The site on this Acinetobacter DNA-binding protein posed a mixed chemical problem: a largely helical surface on which exposed aromatic and aliphatic side chains lay among lysines and carboxylates. A binder had to cover the nonpolar groups without leaving the neighbouring charges stripped of water and unpaired.

The target sequence was: MNKRPTKIDRMTPEEKLVHTKQFWIAPNDAVFPPETIAVVFNVSLSWLQLKRCTGDGIPFTKGARKISYQKSDVIDYFDRQKLNSTSMQAAN

The starting design, a 93-residue minibinder, was: SLAEELRPAYFLRRYEELAEEIFAEFQEGIRKLSKAEAEGKPAREVYEEYYERVKKKIEESREEFREVVPQKFRMMADVLMMLMDELKEKYVN

The two are predicted to dock like this:
Amino acid sequence: MNKRPTKIDRMTPEEKLVHTKQFWIAPNDAVFPPETIAVVFNVSLSWLQLKRCTGDGIPFTKGARKISYQKSDVIDYFDRQKLNSTSMQAAN
Amino acid sequence: SLAEELRPAYFLRRYEELAEEIFAEFQEGIRKLSKAEAEGKPAREVYEEYYERVKKKIEESREEFREVVPQKFRMMADVLMMLMDELKEKYVN
């Protein structure tokens, strides 16, 4: 029995490019659904959900049962993680 | 000087221009790859042409923005390089 593909696994490269363009060209205060963050930053939707639950992830808003992330918050989050990860990677 | 005071606005505008050019080239490459596949033609030459053009623009942008390259440009470039690898897998093997 094959592992069931995620929504991201089912995206074509064309669909991923649309998400990537929308994210990077948008104003810093634009908001995006989790799928866009998963594509652009190569993280899983499950990882994003876990971080929302644990409270140590990207700041988000929830309205009408939809999760939204602001571009600047996403970039700041991953920029912080990159700096910390670089220090840990250098130790290895 | 006035040029130094306007430097961040210049690099923001230049970043947007480069991003639009990179995405336009990427989108055109996808259209040509799809056409080649539909016509039963080998896609390798199409992939190599557009991959090299996109890669060249990304590398030129890195050099242009070395001291002031925003983290967002580097992150965008990483994603685009990953998408190029996916295109190669899909159309070229």

All structures and outcomes described here were computed, so every ranking is a prediction of binding rather than a measurement. The binder faced the target with its first and third helices. Each design was compared with the parent sequence, meaning the highest-ranked sequence up to that point, and its edits were carried forward only where stated.

The first design combined Phe26Trp in helix 1 with Lys90Asn in helix 3. Phe26 had rested on target Leu17, while Lys90 had touched target Pro13 and paired with Glu14. It ranked lower, and no reliable pose emerged. The bulkier ring or the removed charge could have been responsible.

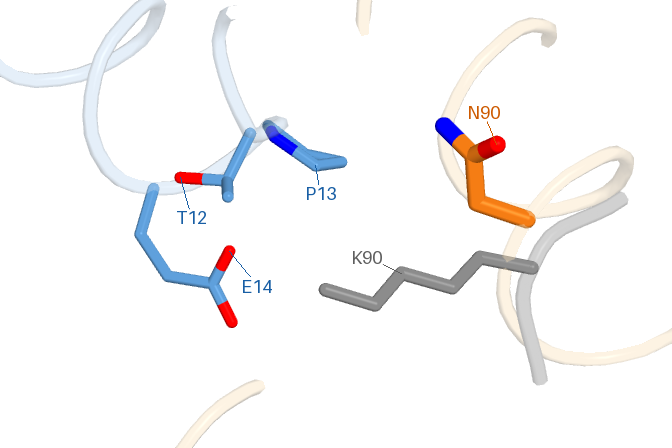
Lys90Asn, overlaid on the parent pose near target Thr12, Pro13 and Glu14, with the old side chain gray, the new one orange and target residues blue. The close-ups each come from a single predicted structure, whose polar contacts are dashed; only those that persist from model to model count as bonds in the text.

Ile30Arg replaced a helix 1 residue that lay against target Glu14. The result was a predicted loss. The binder could not be placed with confidence, so the cause remained unclear, although a nearby carboxylate was apparently not enough to favor arginine.

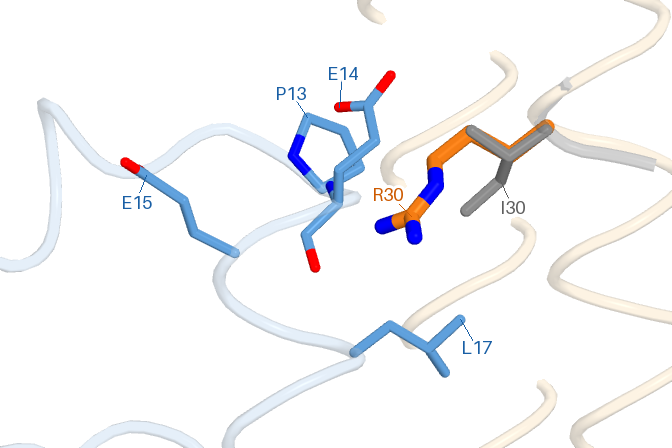
Ile30Arg, overlaid on the parent pose near target Pro13, Glu14 and Leu17.

Leu83Ile altered a helix 3 residue in contact with target Lys16 and Leu17. This design ranked higher and became the parent sequence. Isoleucine kept those neighbours and also reached target Pro13, suggesting that branching closer to the backbone fitted this patch better.

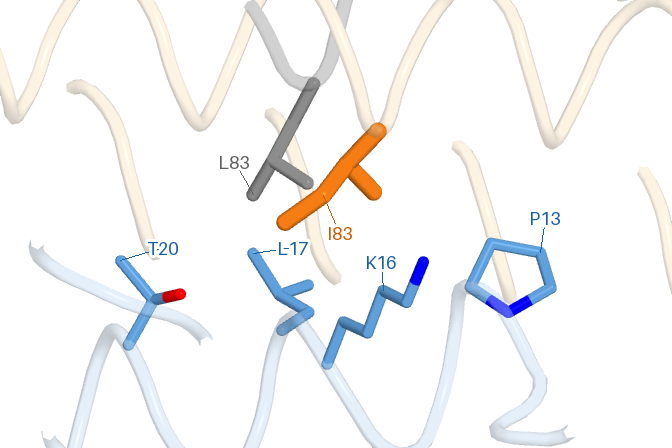
Leu83Ile with target Pro13, Lys16, Leu17 and Thr20.

Glu86Lys and Tyr91Phe were made together in helix 3. Glu86 had touched target Pro13 and formed a salt bridge with Lys16, and Tyr91 had hydrogen-bonded to target Glu14. The pair ranked lower. In a shifted pose, Lys86 only grazed target Asn42, and Phe91 met target Pro13. Losing either polar interaction could explain the result.

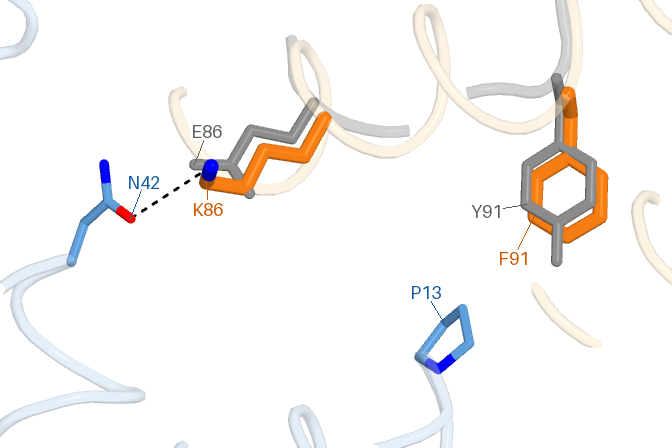
Glu86Lys and Tyr91Phe near target Pro13 and Asn42, with the parent overlaid on the new pose.

The next design joined Gln27Arg in helix 1 to Met82Glu in helix 3. Gln27 had hydrogen-bonded to target Lys21, and Met82 had leaned on target Asn42. A large predicted loss followed, with no dependable pose. Repulsion between arginine and the target lysine was plausible, as was a cost for partly burying glutamate.

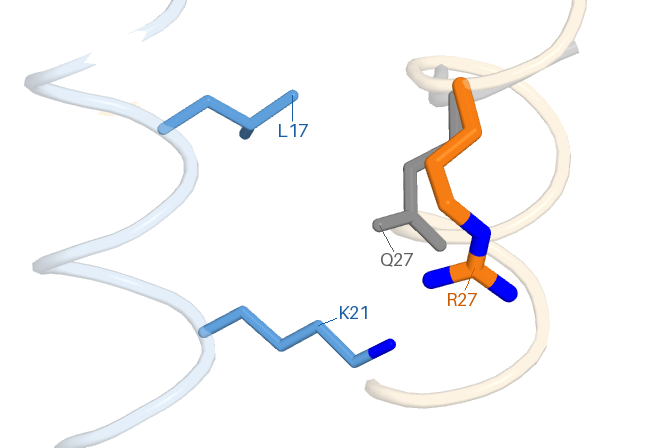
Gln27Arg with target Leu17 and Lys21.

Pro8Arg in helix 1 accompanied Lys72Leu in helix 3. Pro8 had made no consistent target contact, whereas Lys72 had lain against target Trp24 and Ile75. The design ranked far higher, and both edits were carried forward. The pose shifted, with Arg8 forming salt bridges to target Asp76 and Asp79, and Leu72 resting on the latter. Charge pairing, relief from a helical proline or removal of a charge from nonpolar surroundings could each have contributed.

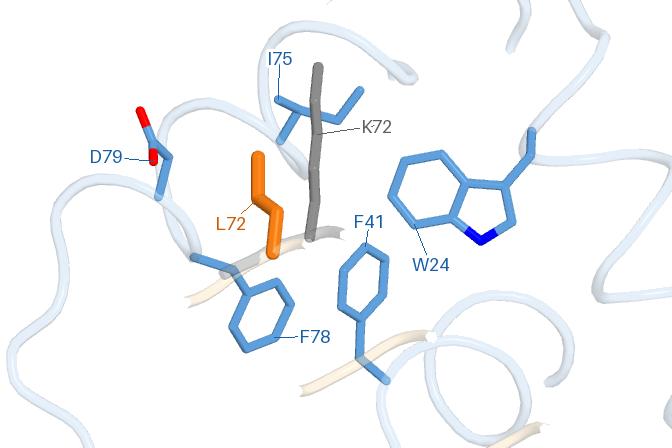
Lys72Leu with target Trp24, Ile75, Phe78 and Asp79.

Val79Arg changed a helix 3 residue that only brushed target Thr20 and the stretch from Val39 to Asn42. It ranked far lower. Arginine hydrogen-bonded to the backbone of target Val39 and touched Asn42, but its charge came close to target Lys16, and repulsion probably outweighed the new contacts.

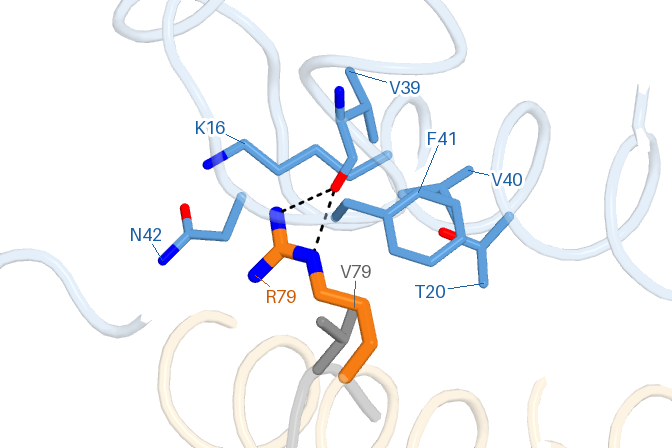
Val79Arg with target Lys16, Val39 and Asn42.

Gln71Ile replaced a helix 3 glutamine that hydrogen-bonded to the backbone of target Phe78 and Gln81. A loss was predicted. Isoleucine settled against target Lys82, but lacking an amide it could not supply those hydrogen bonds, which was the likely cost.

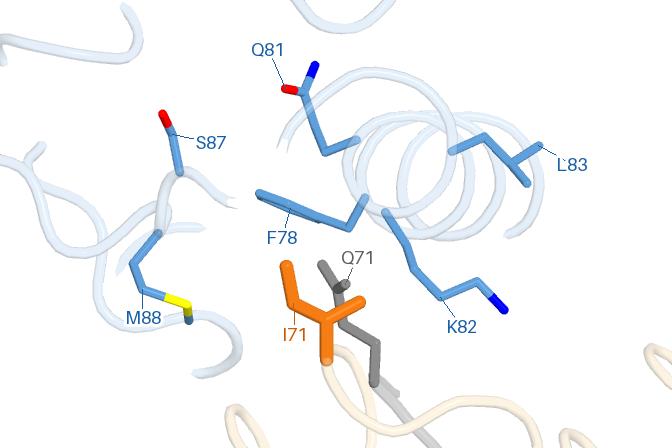
Gln71Ile with target Phe78, Gln81 and Lys82.

Leu72His and Leu80Tyr edited helix 3, where Leu72 had contacted target Asp79 and Leu80 had scarcely reached target Leu17. The predicted loss was large. His72 now met target Ile75 and Tyr80 met target Thr20, while binder Arg8 lost its salt bridges. Either ring may have disturbed the seating of the helices.

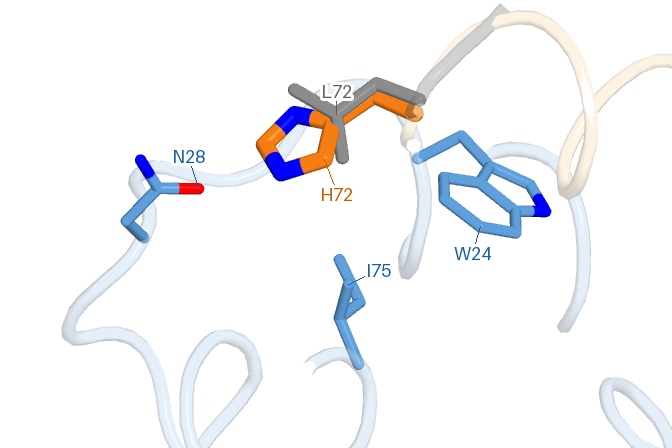
Leu72His near target Trp24, Asn28 and Ile75, with the parent overlaid on the new pose.

Arg8Asn was combined with Met75Arg. Arg8 had paired with target Asp76 and Asp79, and Met75, in helix 3, had covered target Phe41 and Phe78. This combination ranked lower. Asn8 made no lasting contact, and Arg75 remained against the phenylalanines. A charge on that nonpolar patch may have been costly, though its effect could not be separated from that of Arg8Asn.

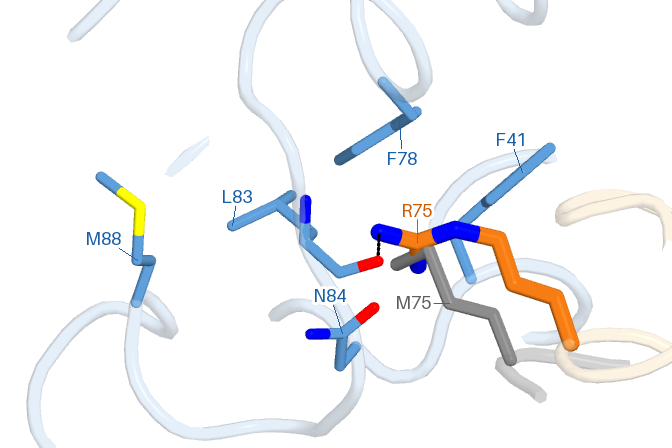
Met75Arg with target Phe41, Phe78 and Leu83.

Val79Trp again replaced the valine lying loosely beside target Thr20 and Val39 to Asn42. It ranked below the parent sequence. Tryptophan contacted target Leu17, Thr20 and Val40 and hydrogen-bonded to the Val39 backbone, but binder Ile83 left target Pro13. The large ring seemed to gain its contacts at a neighbour's expense.

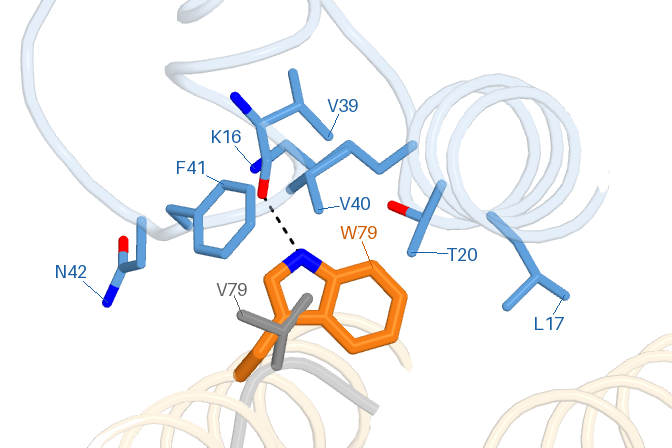
Val79Trp with target Leu17, Thr20, Val39 and Val40.

Ile22Leu and Phe23Ile changed adjacent helix 1 residues. Ile22 had no regular partner, while Phe23 had spanned target Leu17, Thr20, Lys21 and Trp24. The ranking was essentially unchanged. Leu22 stayed out of contact, and Ile23 kept all but target Trp24, which binder Glu16 and Ala19 now touched, perhaps in compensation.

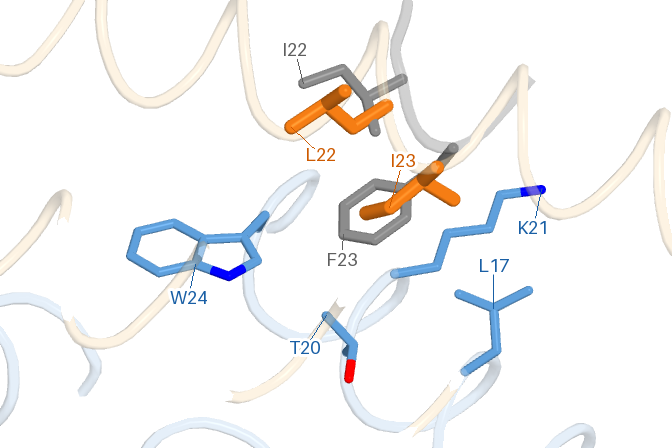
Phe23Ile and Ile22Leu with target Leu17, Thr20, Lys21 and Trp24.

Leu87Phe and Tyr91Phe lay near the end of helix 3, where Leu87 had rested on target Pro13 and Tyr91 had hydrogen-bonded to target Glu14. Together they ranked far lower. Phe87 touched both target residues, but Phe91 hardly reached Glu14, and binder Ile30 lost contact with it. The missing hydroxyl and crowding by Phe87 were both possible causes.

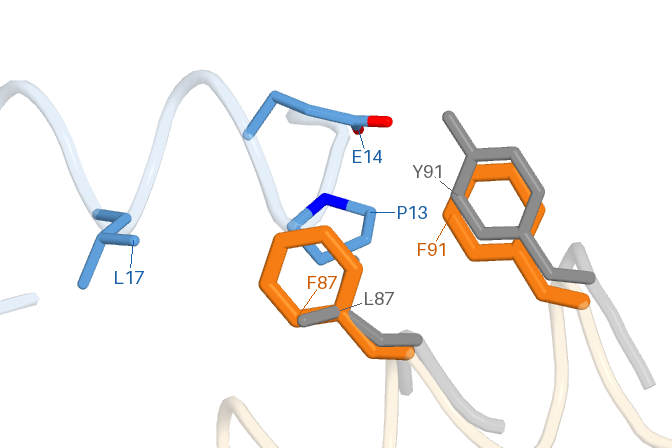
Leu87Phe and Tyr91Phe with target Pro13, Glu14 and Leu17.

Glu86Val, made alone, replaced the glutamate that touched target Pro13 and paired with Lys16. It brought a large predicted loss and left the pose uncertain. The salt bridge probably mattered, although valine's weak helix propensity may have added to the effect.

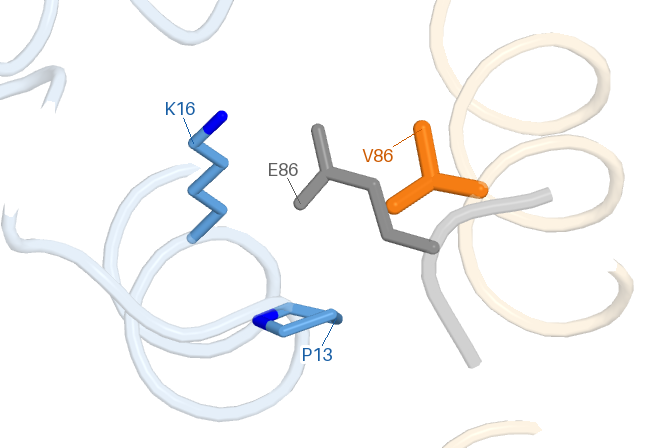
Glu86Val with target Pro13 and Lys16.

Ile30Tyr came with Val79Leu. Ile30 had contacted target Glu14, and Val79 had skimmed the target surface around Val40. The design ranked far lower. Tyr30 stayed on target Glu14 and Leu79 engaged target Thr20, Val39 and Val40, but binder Met76 parted from target Trp24. Added bulk at either position may have disrupted packing elsewhere.

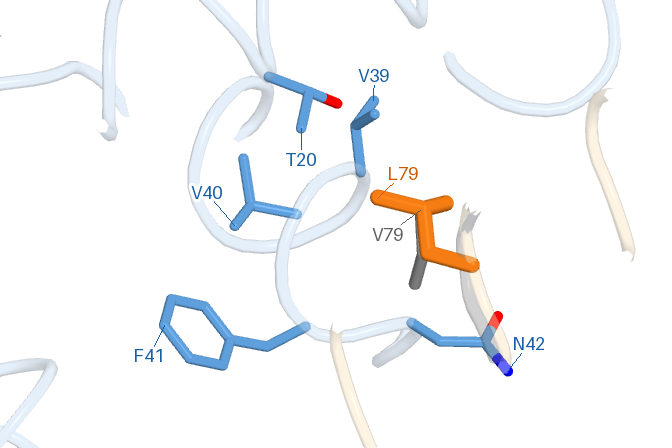
Val79Leu with target Thr20, Val39 and Val40.

Tyr15Leu exchanged a helix 1 residue that lay on target Trp24. The predicted gain was large, and this design became the parent sequence. Leucine kept the contact, while binder Leu12, Ala19 and Leu72 newly met target Ile75, Trp24 and Phe78, respectively. The smaller side chain probably let the surrounding nonpolar surfaces close together.

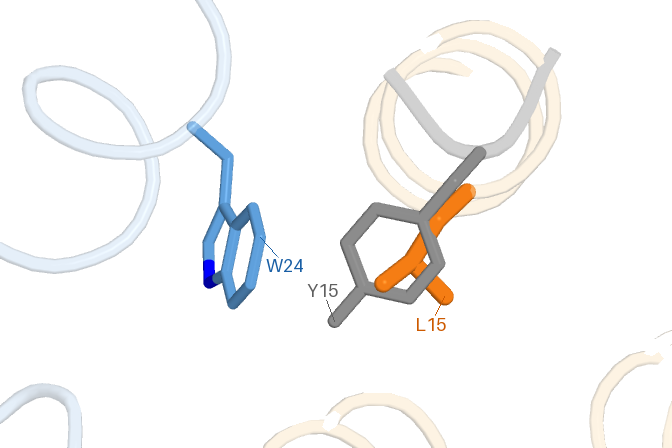
Tyr15Leu with target Trp24.

Arg8His replaced the arginine paired with target Asp76 and Asp79. Neither a clear gain nor a clear loss was predicted, and arginine was retained. Histidine hydrogen-bonded to target Asp79, suggesting that a polar contact could stand in for the salt bridges.

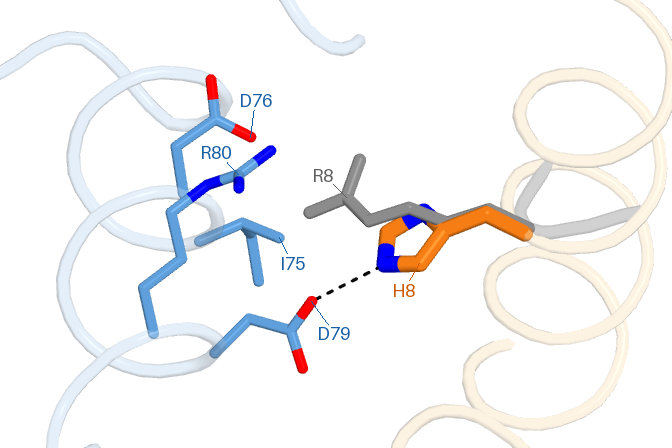
Arg8His with target Ile75, Asp76, Asp79 and Arg80.

Leu15Phe and Glu86Gln altered the leucine on target Trp24 and the glutamate paired with target Lys16. This design ranked lower. Phe15 stayed on the tryptophan and Gln86 hydrogen-bonded to the lysine, but binder Leu72 lost target Ile75 and Phe78, and binder Ile83 lost target Leu17. Either the restored ring or the neutralized charge could have accounted for this.

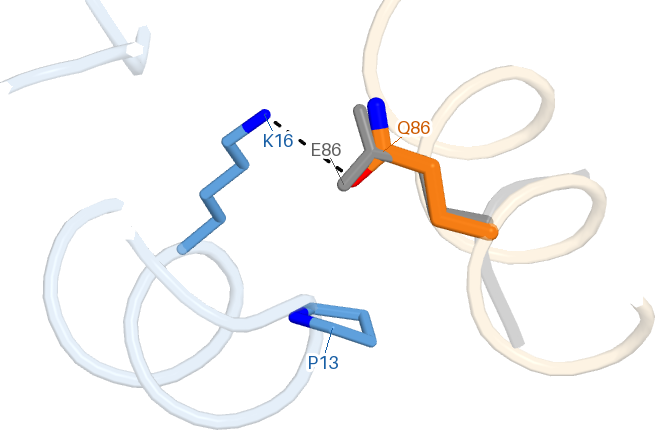
Glu86Gln with target Pro13 and Lys16.

Leu15Ile and Met82Gln changed residues that touched target Trp24 and Asn42, respectively. The design ranked about level with the parent sequence, which was kept. Ile15 still contacted the tryptophan, Gln82 only grazed the asparagine, and binder Leu72 slipped off target Phe78. Another aliphatic side chain thus appeared acceptable at position 15.

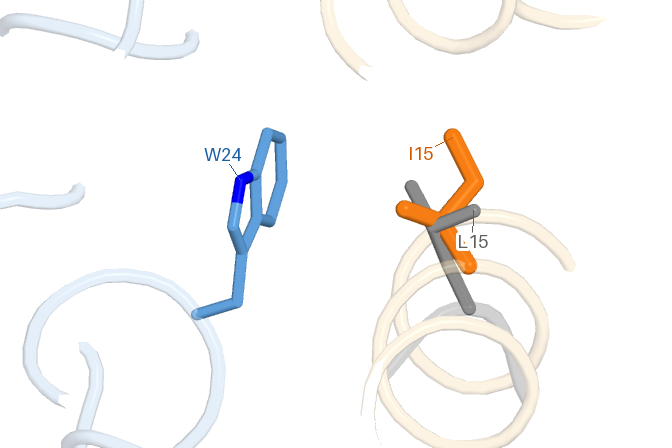
Leu15Ile with target Trp24.

The best design of the series carried Pro8Arg, Tyr15Leu, Lys72Leu and Leu83Ile. It ranked far higher than the start, and its interface was predicted with confidence. Its sequence was: SLAEELRRAYFLRRLEELAEEIFAEFQEGIRKLSKAEAEGKPAREVYEEYYERVKKKIEESREEFREVVPQLFRMMADVLMMIMDELKEKYVN

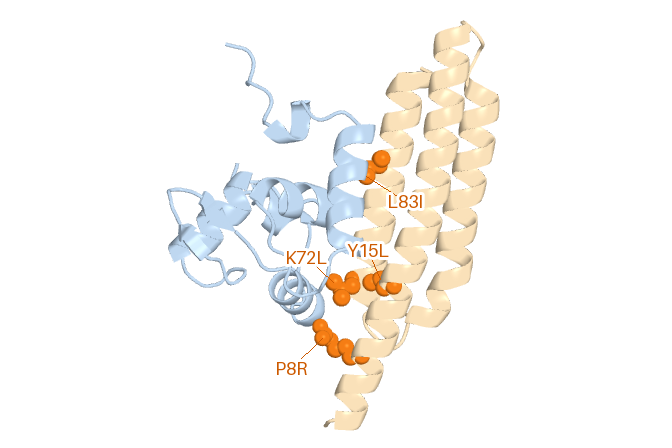
The whole final complex, with the target pale blue, the binder pale orange and the side chains that differ from the start as orange spheres.

Overall, the predictions favored a closely fitted nonpolar centre with polar partners at its edges. Target Trp24 was covered by binder Leu15, Ala19, Phe23 and Met76, with leucine or isoleucine preferred to an aromatic ring at position 15 and isoleucine apparently tolerated at 23. Binder Leu12, Leu72 and Met75 supplied nonpolar cover for the target patch of Phe41, Ile75 and Phe78, as Ile83 and Leu87 did for target Pro13. At the edges, the favored design kept a carboxylate at binder position 86 for target Lys16, an amide at 71 for the target backbone, and arginine at 8 for target Asp79, where histidine served about as well. Binder Lys90 and Tyr91 partnered target Glu14, although neither was edited alone.

The predictions disfavored enlarging binder Val79 or Ile30 and replacing Glu86 or Gln71 with nonpolar residues. Less certainly, since they came in paired edits, they also disfavored new charges at binder positions 27, 75 and 82. Larger side chains often added contacts of their own without any predicted gain in binding, which suggested that the fit of the whole helical face mattered more.